# Swapping residues in a nanobody against the protease ATP23

The target was the mitochondrial inner membrane protease ATP23 from a fungus (Fungi incertae sedis), possibly just one domain of it: MYRNPNPASTGYSEAQCTKEIASVLEDPRVHFLLYAIRKQAKKSLVKGLTCRSCVDTVQAGRFGYYDPQNKRIVVCCEAIRSRKDLEETVIHELVHAYDAGRAGTFTTPCHNVACSEIRASALGQCANVWPLVRKRECARREAINSTRSHCKNAEQVVNEVFENCFKDTSPFPPS

The starting binder was a 113-residue nanobody: QVQLQESGGGLVQPGGSLRLSCAASGTSIKNKLMGWYRQAPGKERELVASISSQSLILYAESVEGRFTISRDNVKNTLYLQMNSLKPEDTAMYYCRDMNTGSWGQGTQVTVSS

A model of the two together, with the target as the first chain:
Amino acid sequence: MYRNPNPASTGYSEAQCTKEIASVLEDPRVHFLLYAIRKQAKKSLVKGLTCRSCVDTVQAGRFGYYDPQNKRIVVCCEAIRSRKDLEETVIHELVHAYDAGRAGTFTTPCHNVACSEIRASALGQCANVWPLVRKRECARREAINSTRSHCKNAEQVVNEVFENCFKDTSPFPPS
Amino acid sequence: QVQLQESGGGLVQPGGSLRLSCAASGTSIKNKLMGWYRQAPGKERELVASISSQSLILYAESVEGRFTISRDNVKNTLYLQMNSLKPEDTAMYYCRDMNTGSWGQGTQVTVSS
Repeated sequence: MYRNPNPASTGYSEAQCTKEIASVLEDPRVHFLLYAIRKQAKKSLVKGLTCRSCVDTVQAGRFGYYDPQNKRIVVCCEAIRSRKDLEETVIHELVHAYDAGRAGTFTTPCHNVACSEIRASALGQCANVWPLVRKRECARREAINSTRSHCKNAEQVVNEVFENCFKDTSPFPPS
Repeated sequence: QVQLQESGGGLVQPGGSLRLSCAASGTSIKNKLMGWYRQAPGKERELVASISSQSLILYAESVEGRFTISRDNVKNTLYLQMNSLKPEDTAMYYCRDMNTGSWGQGTQVTVSS
């Protein structure tokens, strides 16, 4: 997940991020998503979560990421400036973990990456954006930005799958 | 009344291993947010690892890859397996029921040559 940090505030320390995440994992929306991930036959989150600095890494500029090879989530503590940022980041990355535990909807890897970015943004940092037209703009913009690091033609790919993926609120019930 | 009793601490050389245990009574640790904290001299207690009510594991960066938190619901016991120990892991280690805020008495871990 990419967003420019607020320049008027400092990021969390690793210790503060670790402390805050423990309570975020008990948030009702997070709890529901974790329950759904646990029910999947394919395990996607075996190594759990950790906070660390992503400065001077290939992940610099992200709030967090899901690592499918190691089956873990990393939260980039220097990018987190509020409890809200942390909650949105955790939900965003958990949606990727959920998607990794289920079969892809599309035949190409890029379309599946774009689909998961649309869903993670719509259910995470864009979840409370209203009216619906602005929520759709938020999810589309965020997904294009995130998909660029994985795929050529990210804007085209995101637009091709947007409607199918935006309306897919799994595991949450339709709104 | 909730009671948490830690054990398994001691003196080890760098690179060594210890397994800490936290026996709980007066509450079940199943489906609870449980954690291990540590406090080095002159420092505040810090969260080292936790296991959420849905069993998602969280590690501090400083211990990720070296420590493993787990629980045994039959024995009602929380564990911390500590491998590749370093001098900076020296601290008093505490078990916590993070839902109620209850603490154990702690067990000392000292990593020194």

The site combined a helical face of the target, including Thr18, Ala22, Leu25, Glu26, His31, Leu34 and Arg38, with a strand running from Leu49 to Arg52. The nanobody's CDR2 lay across both, while its framework residues Glu61 and Glu64 reached target arginines. Numbering is sequential along each chain, not an antibody scheme.

All structures and binding effects here are model predictions, and experiments might disagree. Each step changed the working design, meaning the best nanobody so far.

## Step 1: leucine 33 to alanine

Predicted binding was greatly improved, and this became the working design. In CDR1, Leu33 had packed against target Glu26, which alanine only grazed. Binder Gln54 also lost its hydrogen bond to target His31 and its packing on Tyr35. Lost contacts don't explain a gain, though a bulky hydrophobic group may have been a poor neighbour for the glutamate.

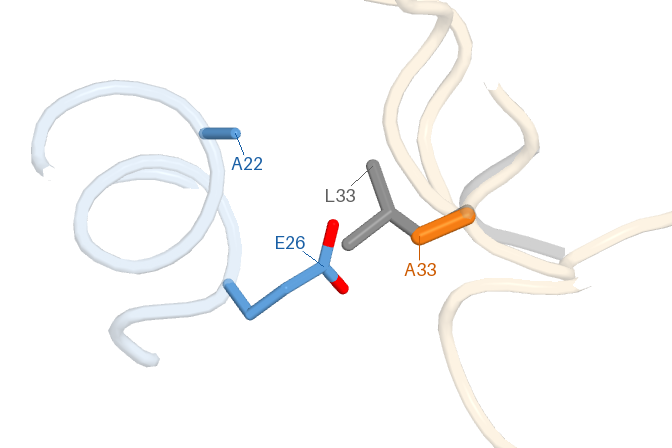
Leucine 33 to alanine near target Ala22 and Glu26, with the old side chain gray, the new one orange and target residues blue. Throughout, dashed lines are the polar contacts of just the one model drawn; the text goes by what most predictions agree on, which may be fewer bonds.

## Step 2: serine 52 to lysine

This swap was predicted to be strongly deleterious and was dropped. Ser52 in CDR2 had rested against target Leu25, whereas the lysine variant could not be placed reliably. There was probably too little room for a long, charged side chain.

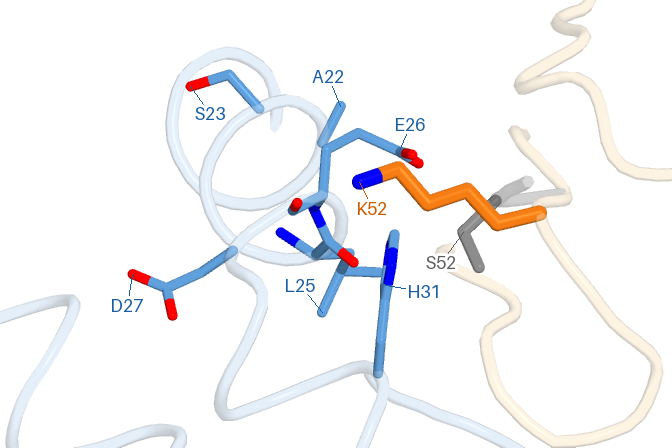
Serine 52 to lysine, laid onto the earlier pose, near target Leu25, Glu26 and His31.

## Step 3: serine 52 to aspartate, serine 55 to arginine

Predicted affinity fell sharply, so neither swap was kept. No dependable binding geometry emerged. Aspartate would bring charge beside target Leu25 and Glu26, while arginine, replacing a serine that brushed target Leu34 and Arg38, might repel the latter. Either could have been responsible.

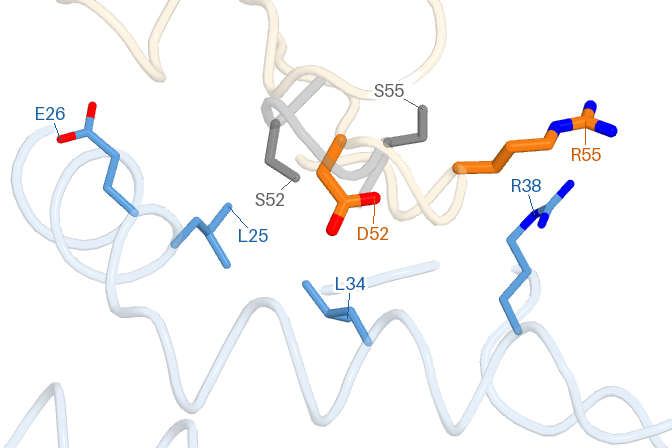
Serine 52 to aspartate and serine 55 to arginine, with target Leu25, Glu26, Leu34 and Arg38.

## Step 4: serine 55 to aspartate, methionine 98 to arginine

The pair was predicted to be beneficial and was carried forward. Asp55 packed against target Arg38 and formed a salt bridge with it. In CDR3, Met98 had hardly reached target Ala22, but arginine packed on it and hydrogen-bonded to its backbone. Binder Gln54 also recovered the contacts lost in step 1. Both swaps added plausible interactions, so the credit can't be divided.

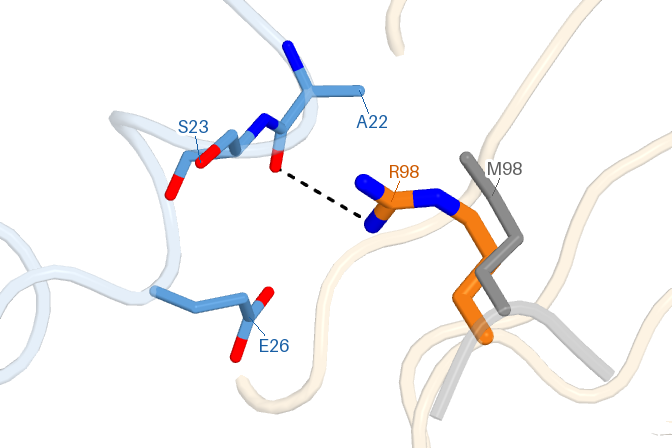
Methionine 98 to arginine beside target Ala22, Ser23 and Glu26.

## Step 5: lysine 32 to asparagine, isoleucine 57 to leucine

Predicted affinity rose, and both swaps joined the working design. Position 32 in CDR1 made no lasting target contact before or after. Leu57 kept isoleucine's main-chain hydrogen bond to target Leu49. Elsewhere, binder Glu61 gained a salt bridge with target Arg52, so the benefit may have been indirect.

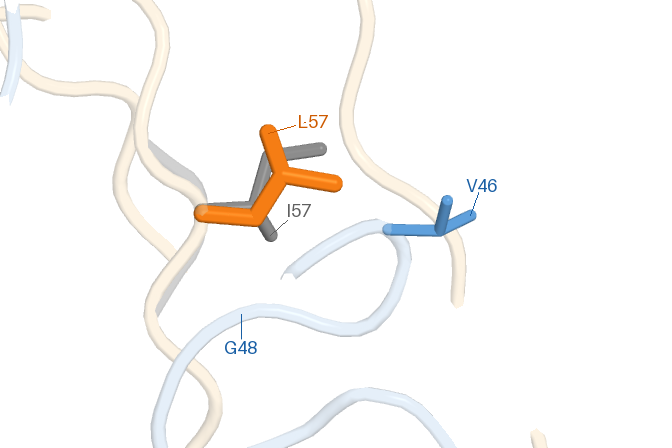
Isoleucine 57 to leucine near target Val46 and Gly48.

## Step 6: serine 52 to glycine, aspartate 55 to serine, leucine 56 to glycine

This variant was predicted to bind much more weakly and was discarded. Gly52 lost the packing on target Leu25, and Ser55 gave up the salt bridge to target Arg38. Leu56 had nestled among target Leu25, Leu34, Leu45 and Leu49, but glycine only skimmed the first two. Binder Gln54 and Glu61 lost contacts too. Two glycines may also have loosened CDR2, though no single cause was isolated.

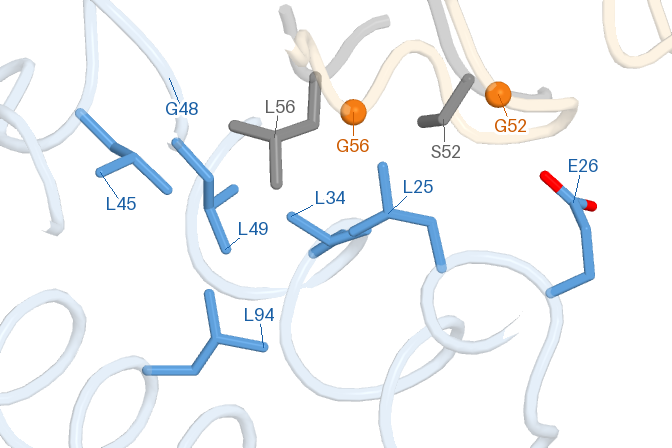
Leucine 56 to glycine and serine 52 to glycine, facing target Leu25, Leu34, Leu45 and Leu49.

## Step 7: glutamine 54 to arginine, aspartate 55 to glutamate, leucine 58 to glutamine

Predicted binding was greatly reduced, and the working design stood. The variant had no trustworthy pose. Gln54 had hydrogen-bonded to target His31 and Arg38, where arginine risked repulsion. Glu55 kept the negative charge but lengthened the side chain. Leu58 had packed against target Thr18, Ile21, Ala22 and Leu49, a largely nonpolar patch that probably suited glutamine poorly.

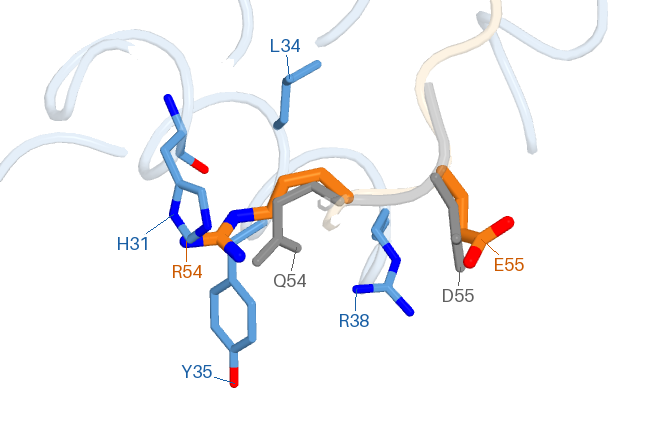
Glutamine 54 to arginine and aspartate 55 to glutamate, laid onto the earlier pose, near target His31, Leu34, Tyr35 and Arg38.

## Step 8: glutamine 54 to tyrosine, tyrosine 59 to isoleucine

These swaps were predicted to be about neutral and were not adopted. Tyr54 packed on target His31, Leu34, Tyr35 and Arg38 without glutamine's hydrogen bonds. Ile59 retained the main-chain bond to target Leu49, and its backbone added one to Thr50. Binder Ser53, Glu61 and Glu64 each lost an interaction, so gains and losses may have cancelled.

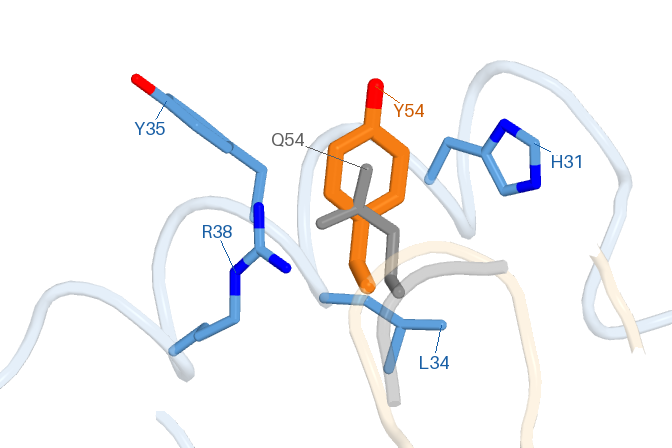
Glutamine 54 to tyrosine against target His31, Leu34, Tyr35 and Arg38.

## Step 9: leucine 56 to alanine, leucine 57 to proline, asparagine 99 to threonine

The nanobody was predicted to bind more tightly, and all three swaps were kept. Ala56 packed only on target Leu34, so leucine's broader reach was evidently dispensable here. Pro57 preserved the main-chain bond to target Leu49 and added packing on Gly48; its ring may have stiffened CDR2 in a useful shape. Position 99 in CDR3 still had no stable target contact. Binder Asp55 now packed on target Arg38 without a clear salt bridge.

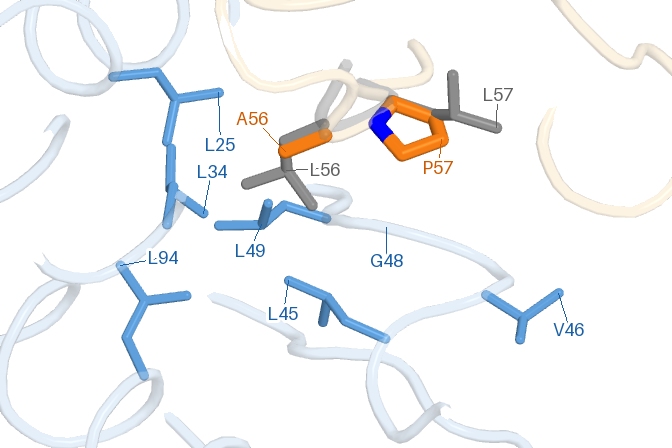
Leucine 56 to alanine and leucine 57 to proline, near target Leu34, Gly48 and Leu49.

## Step 10: aspartate 55 to serine, proline 57 to isoleucine, arginine 98 to phenylalanine

Predicted affinity fell steeply, and the set was rejected. Ser55 scarcely met target Arg38, Ile57 kept the backbone bond but lost the packing on target Gly48, and Phe98 lost both interactions with target Ala22. The binder's Ala33, which by now packed on target Glu26, lost that contact, and Glu61 lost its salt bridge. The damage may have been cumulative.

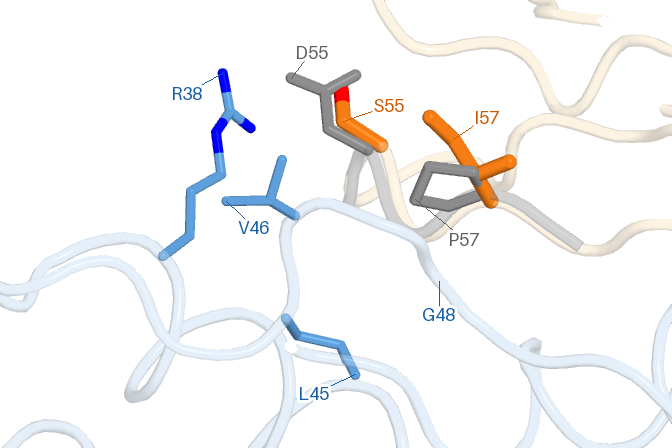
Proline 57 to isoleucine and aspartate 55 to serine, with target Arg38, Val46 and Gly48.

## Step 11: serine 53 to glycine, glutamine 54 to alanine

Predicted binding was essentially unchanged, so the working design stayed. Gly53 kept the backbone hydrogen bond to target Glu26 but lacked serine's bonds to Glu26 and His31. Ala54 still packed on target Leu34 and Tyr35 without bonding to His31 or Arg38. Together with step 8, this suggested that these side-chain hydrogen bonds contributed little on balance.

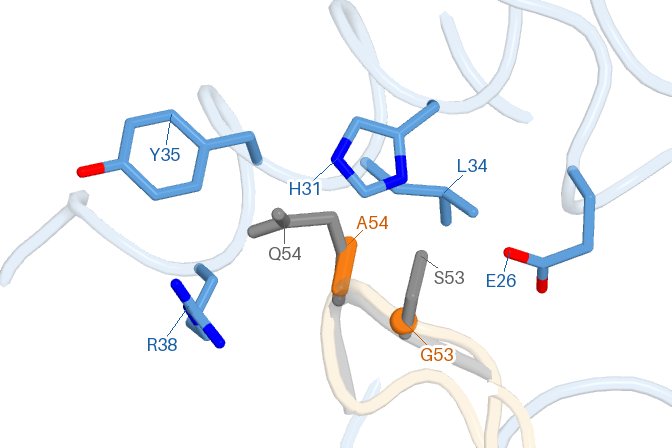
Glutamine 54 to alanine and serine 53 to glycine, near target Glu26, His31, Leu34 and Tyr35.

## Step 12: proline 57 to methionine, tyrosine 59 to phenylalanine

The predicted effect was roughly neutral, and neither swap was retained. Met57 packed on target Lys47 instead of Gly48, and both positions kept their main-chain bonds to target Leu49. Such pairing can accommodate various side chains, which probably explains the tolerance.

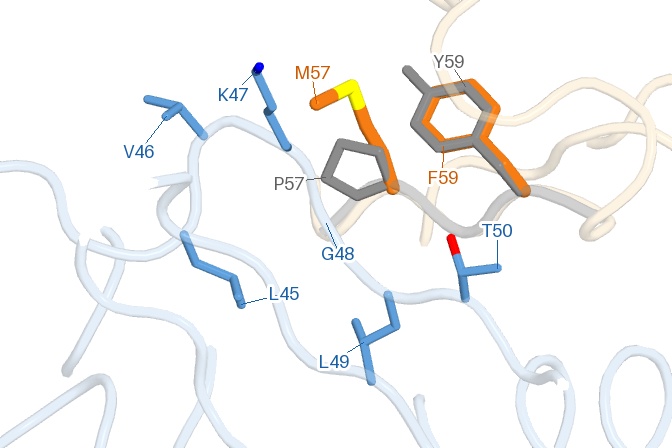
Proline 57 to methionine and tyrosine 59 to phenylalanine, along target Lys47, Gly48, Leu49 and Thr50.

## Step 13: leucine 58 to tyrosine

This single swap was predicted to be highly deleterious and was dropped. The nanobody shifted, and Tyr58 made no consistent contact in place of leucine's packing on target Thr18, Ile21, Ala22 and Leu49. Binder Ser52 left target Leu25, and Glu61 lost its salt bridge. The ring was probably too large for leucine's niche.

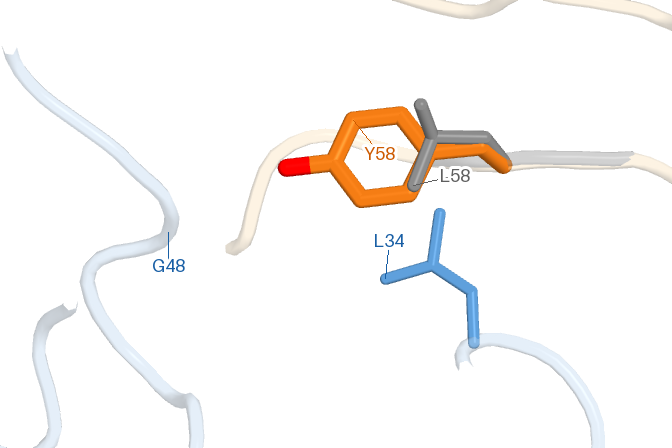
Leucine 58 to tyrosine, with the old binder laid onto the new pose, near target Leu34 and Gly48.

## Step 14: aspartate 55 to proline, leucine 58 to phenylalanine

The variant was predicted to bind far more weakly and was set aside. Pro55 still packed on target Arg38 but offered no charge. Phe58 kept touching target Thr18, Ile21 and Leu49 but traded Ala22 for Thr50 and Cys51. Binder Ala33, Gln54 and Glu61 lost interactions, while Tyr59 and Glu64 gained some. A poorly fitting ring would agree with step 13, although proline may share the blame.

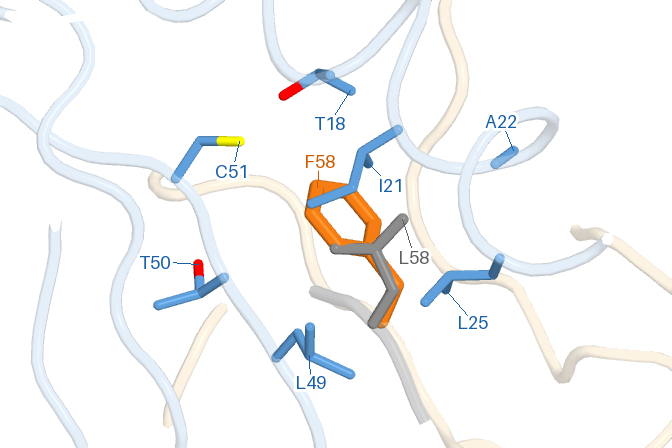
Leucine 58 to phenylalanine among target Thr18, Ile21, Ala22, Leu49, Thr50 and Cys51.

## Step 15: leucine 58 to proline

Predicted binding was severely reduced, and leucine stayed. No convincing complex was obtained. Proline likely could not fill leucine's niche and may have distorted the backbone between binder positions 57 and 59, both of which had paired with target Leu49.

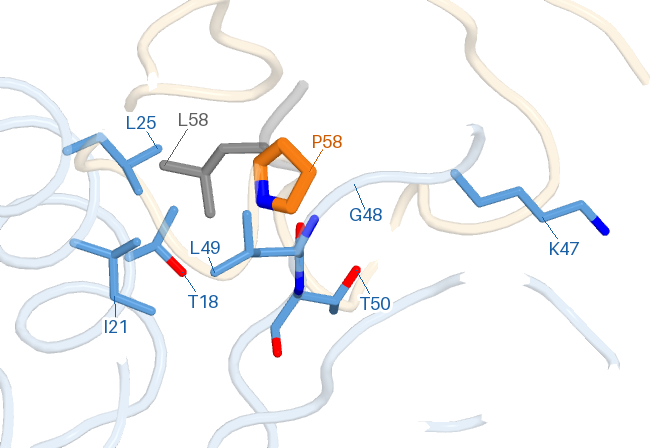
Leucine 58 to proline, laid onto the earlier pose, near target Thr18, Ile21 and Leu49.

## What this target wants from a binder

The best design came from step 9. It had a confidently modelled interface and was predicted to bind much more tightly than the start: QVQLQESGGGLVQPGGSLRLSCAASGTSIKNNAMGWYRQAPGKERELVASISSQDAPLYAESVEGRFTISRDNVKNTLYLQMNSLKPEDTAMYYCRDRTTGSWGQGTQVTVSS

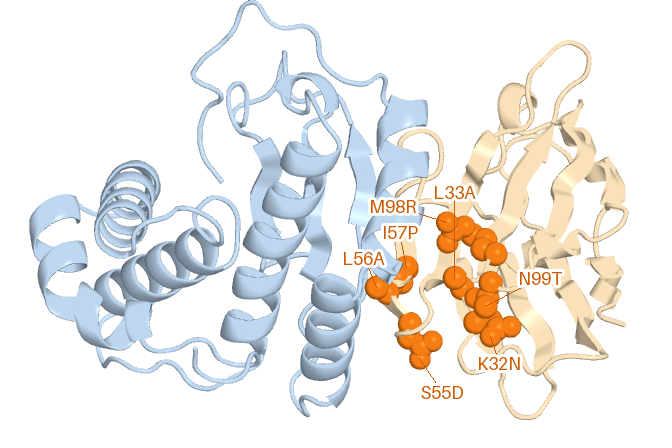
The final complex, with the target pale blue, the binder pale orange and side chains that differ from the start as orange spheres.

The predictions favored a CDR2 whose backbone at 57 and 59 paired with target Leu49, with Leu58 seated against target Thr18, Ile21, Ala22 and Leu49. Every variant that replaced Leu58, whether with an aromatic, polar or proline residue, fared far worse. They also favored serine at 52 against target Leu25, and alanine over leucine at 33 beside target Glu26, the clearest single gain.

Asp55 facing target Arg38 and Arg98 bonding to the backbone of target Ala22 were favored as a pair, while framework Glu61 and Glu64 complemented target Arg52 and Arg72. Ala56 and Pro57 belonged to another favorable combination. Side chains at 53, 54, 57 and 59 had some latitude.

The predictions argued against lysine at 52 and any departure from leucine at 58. Less certainly, since these swaps came with others, they disfavored aspartate at 52, arginine at 54 or 55 near target Arg38, and glycines at 52 and 56.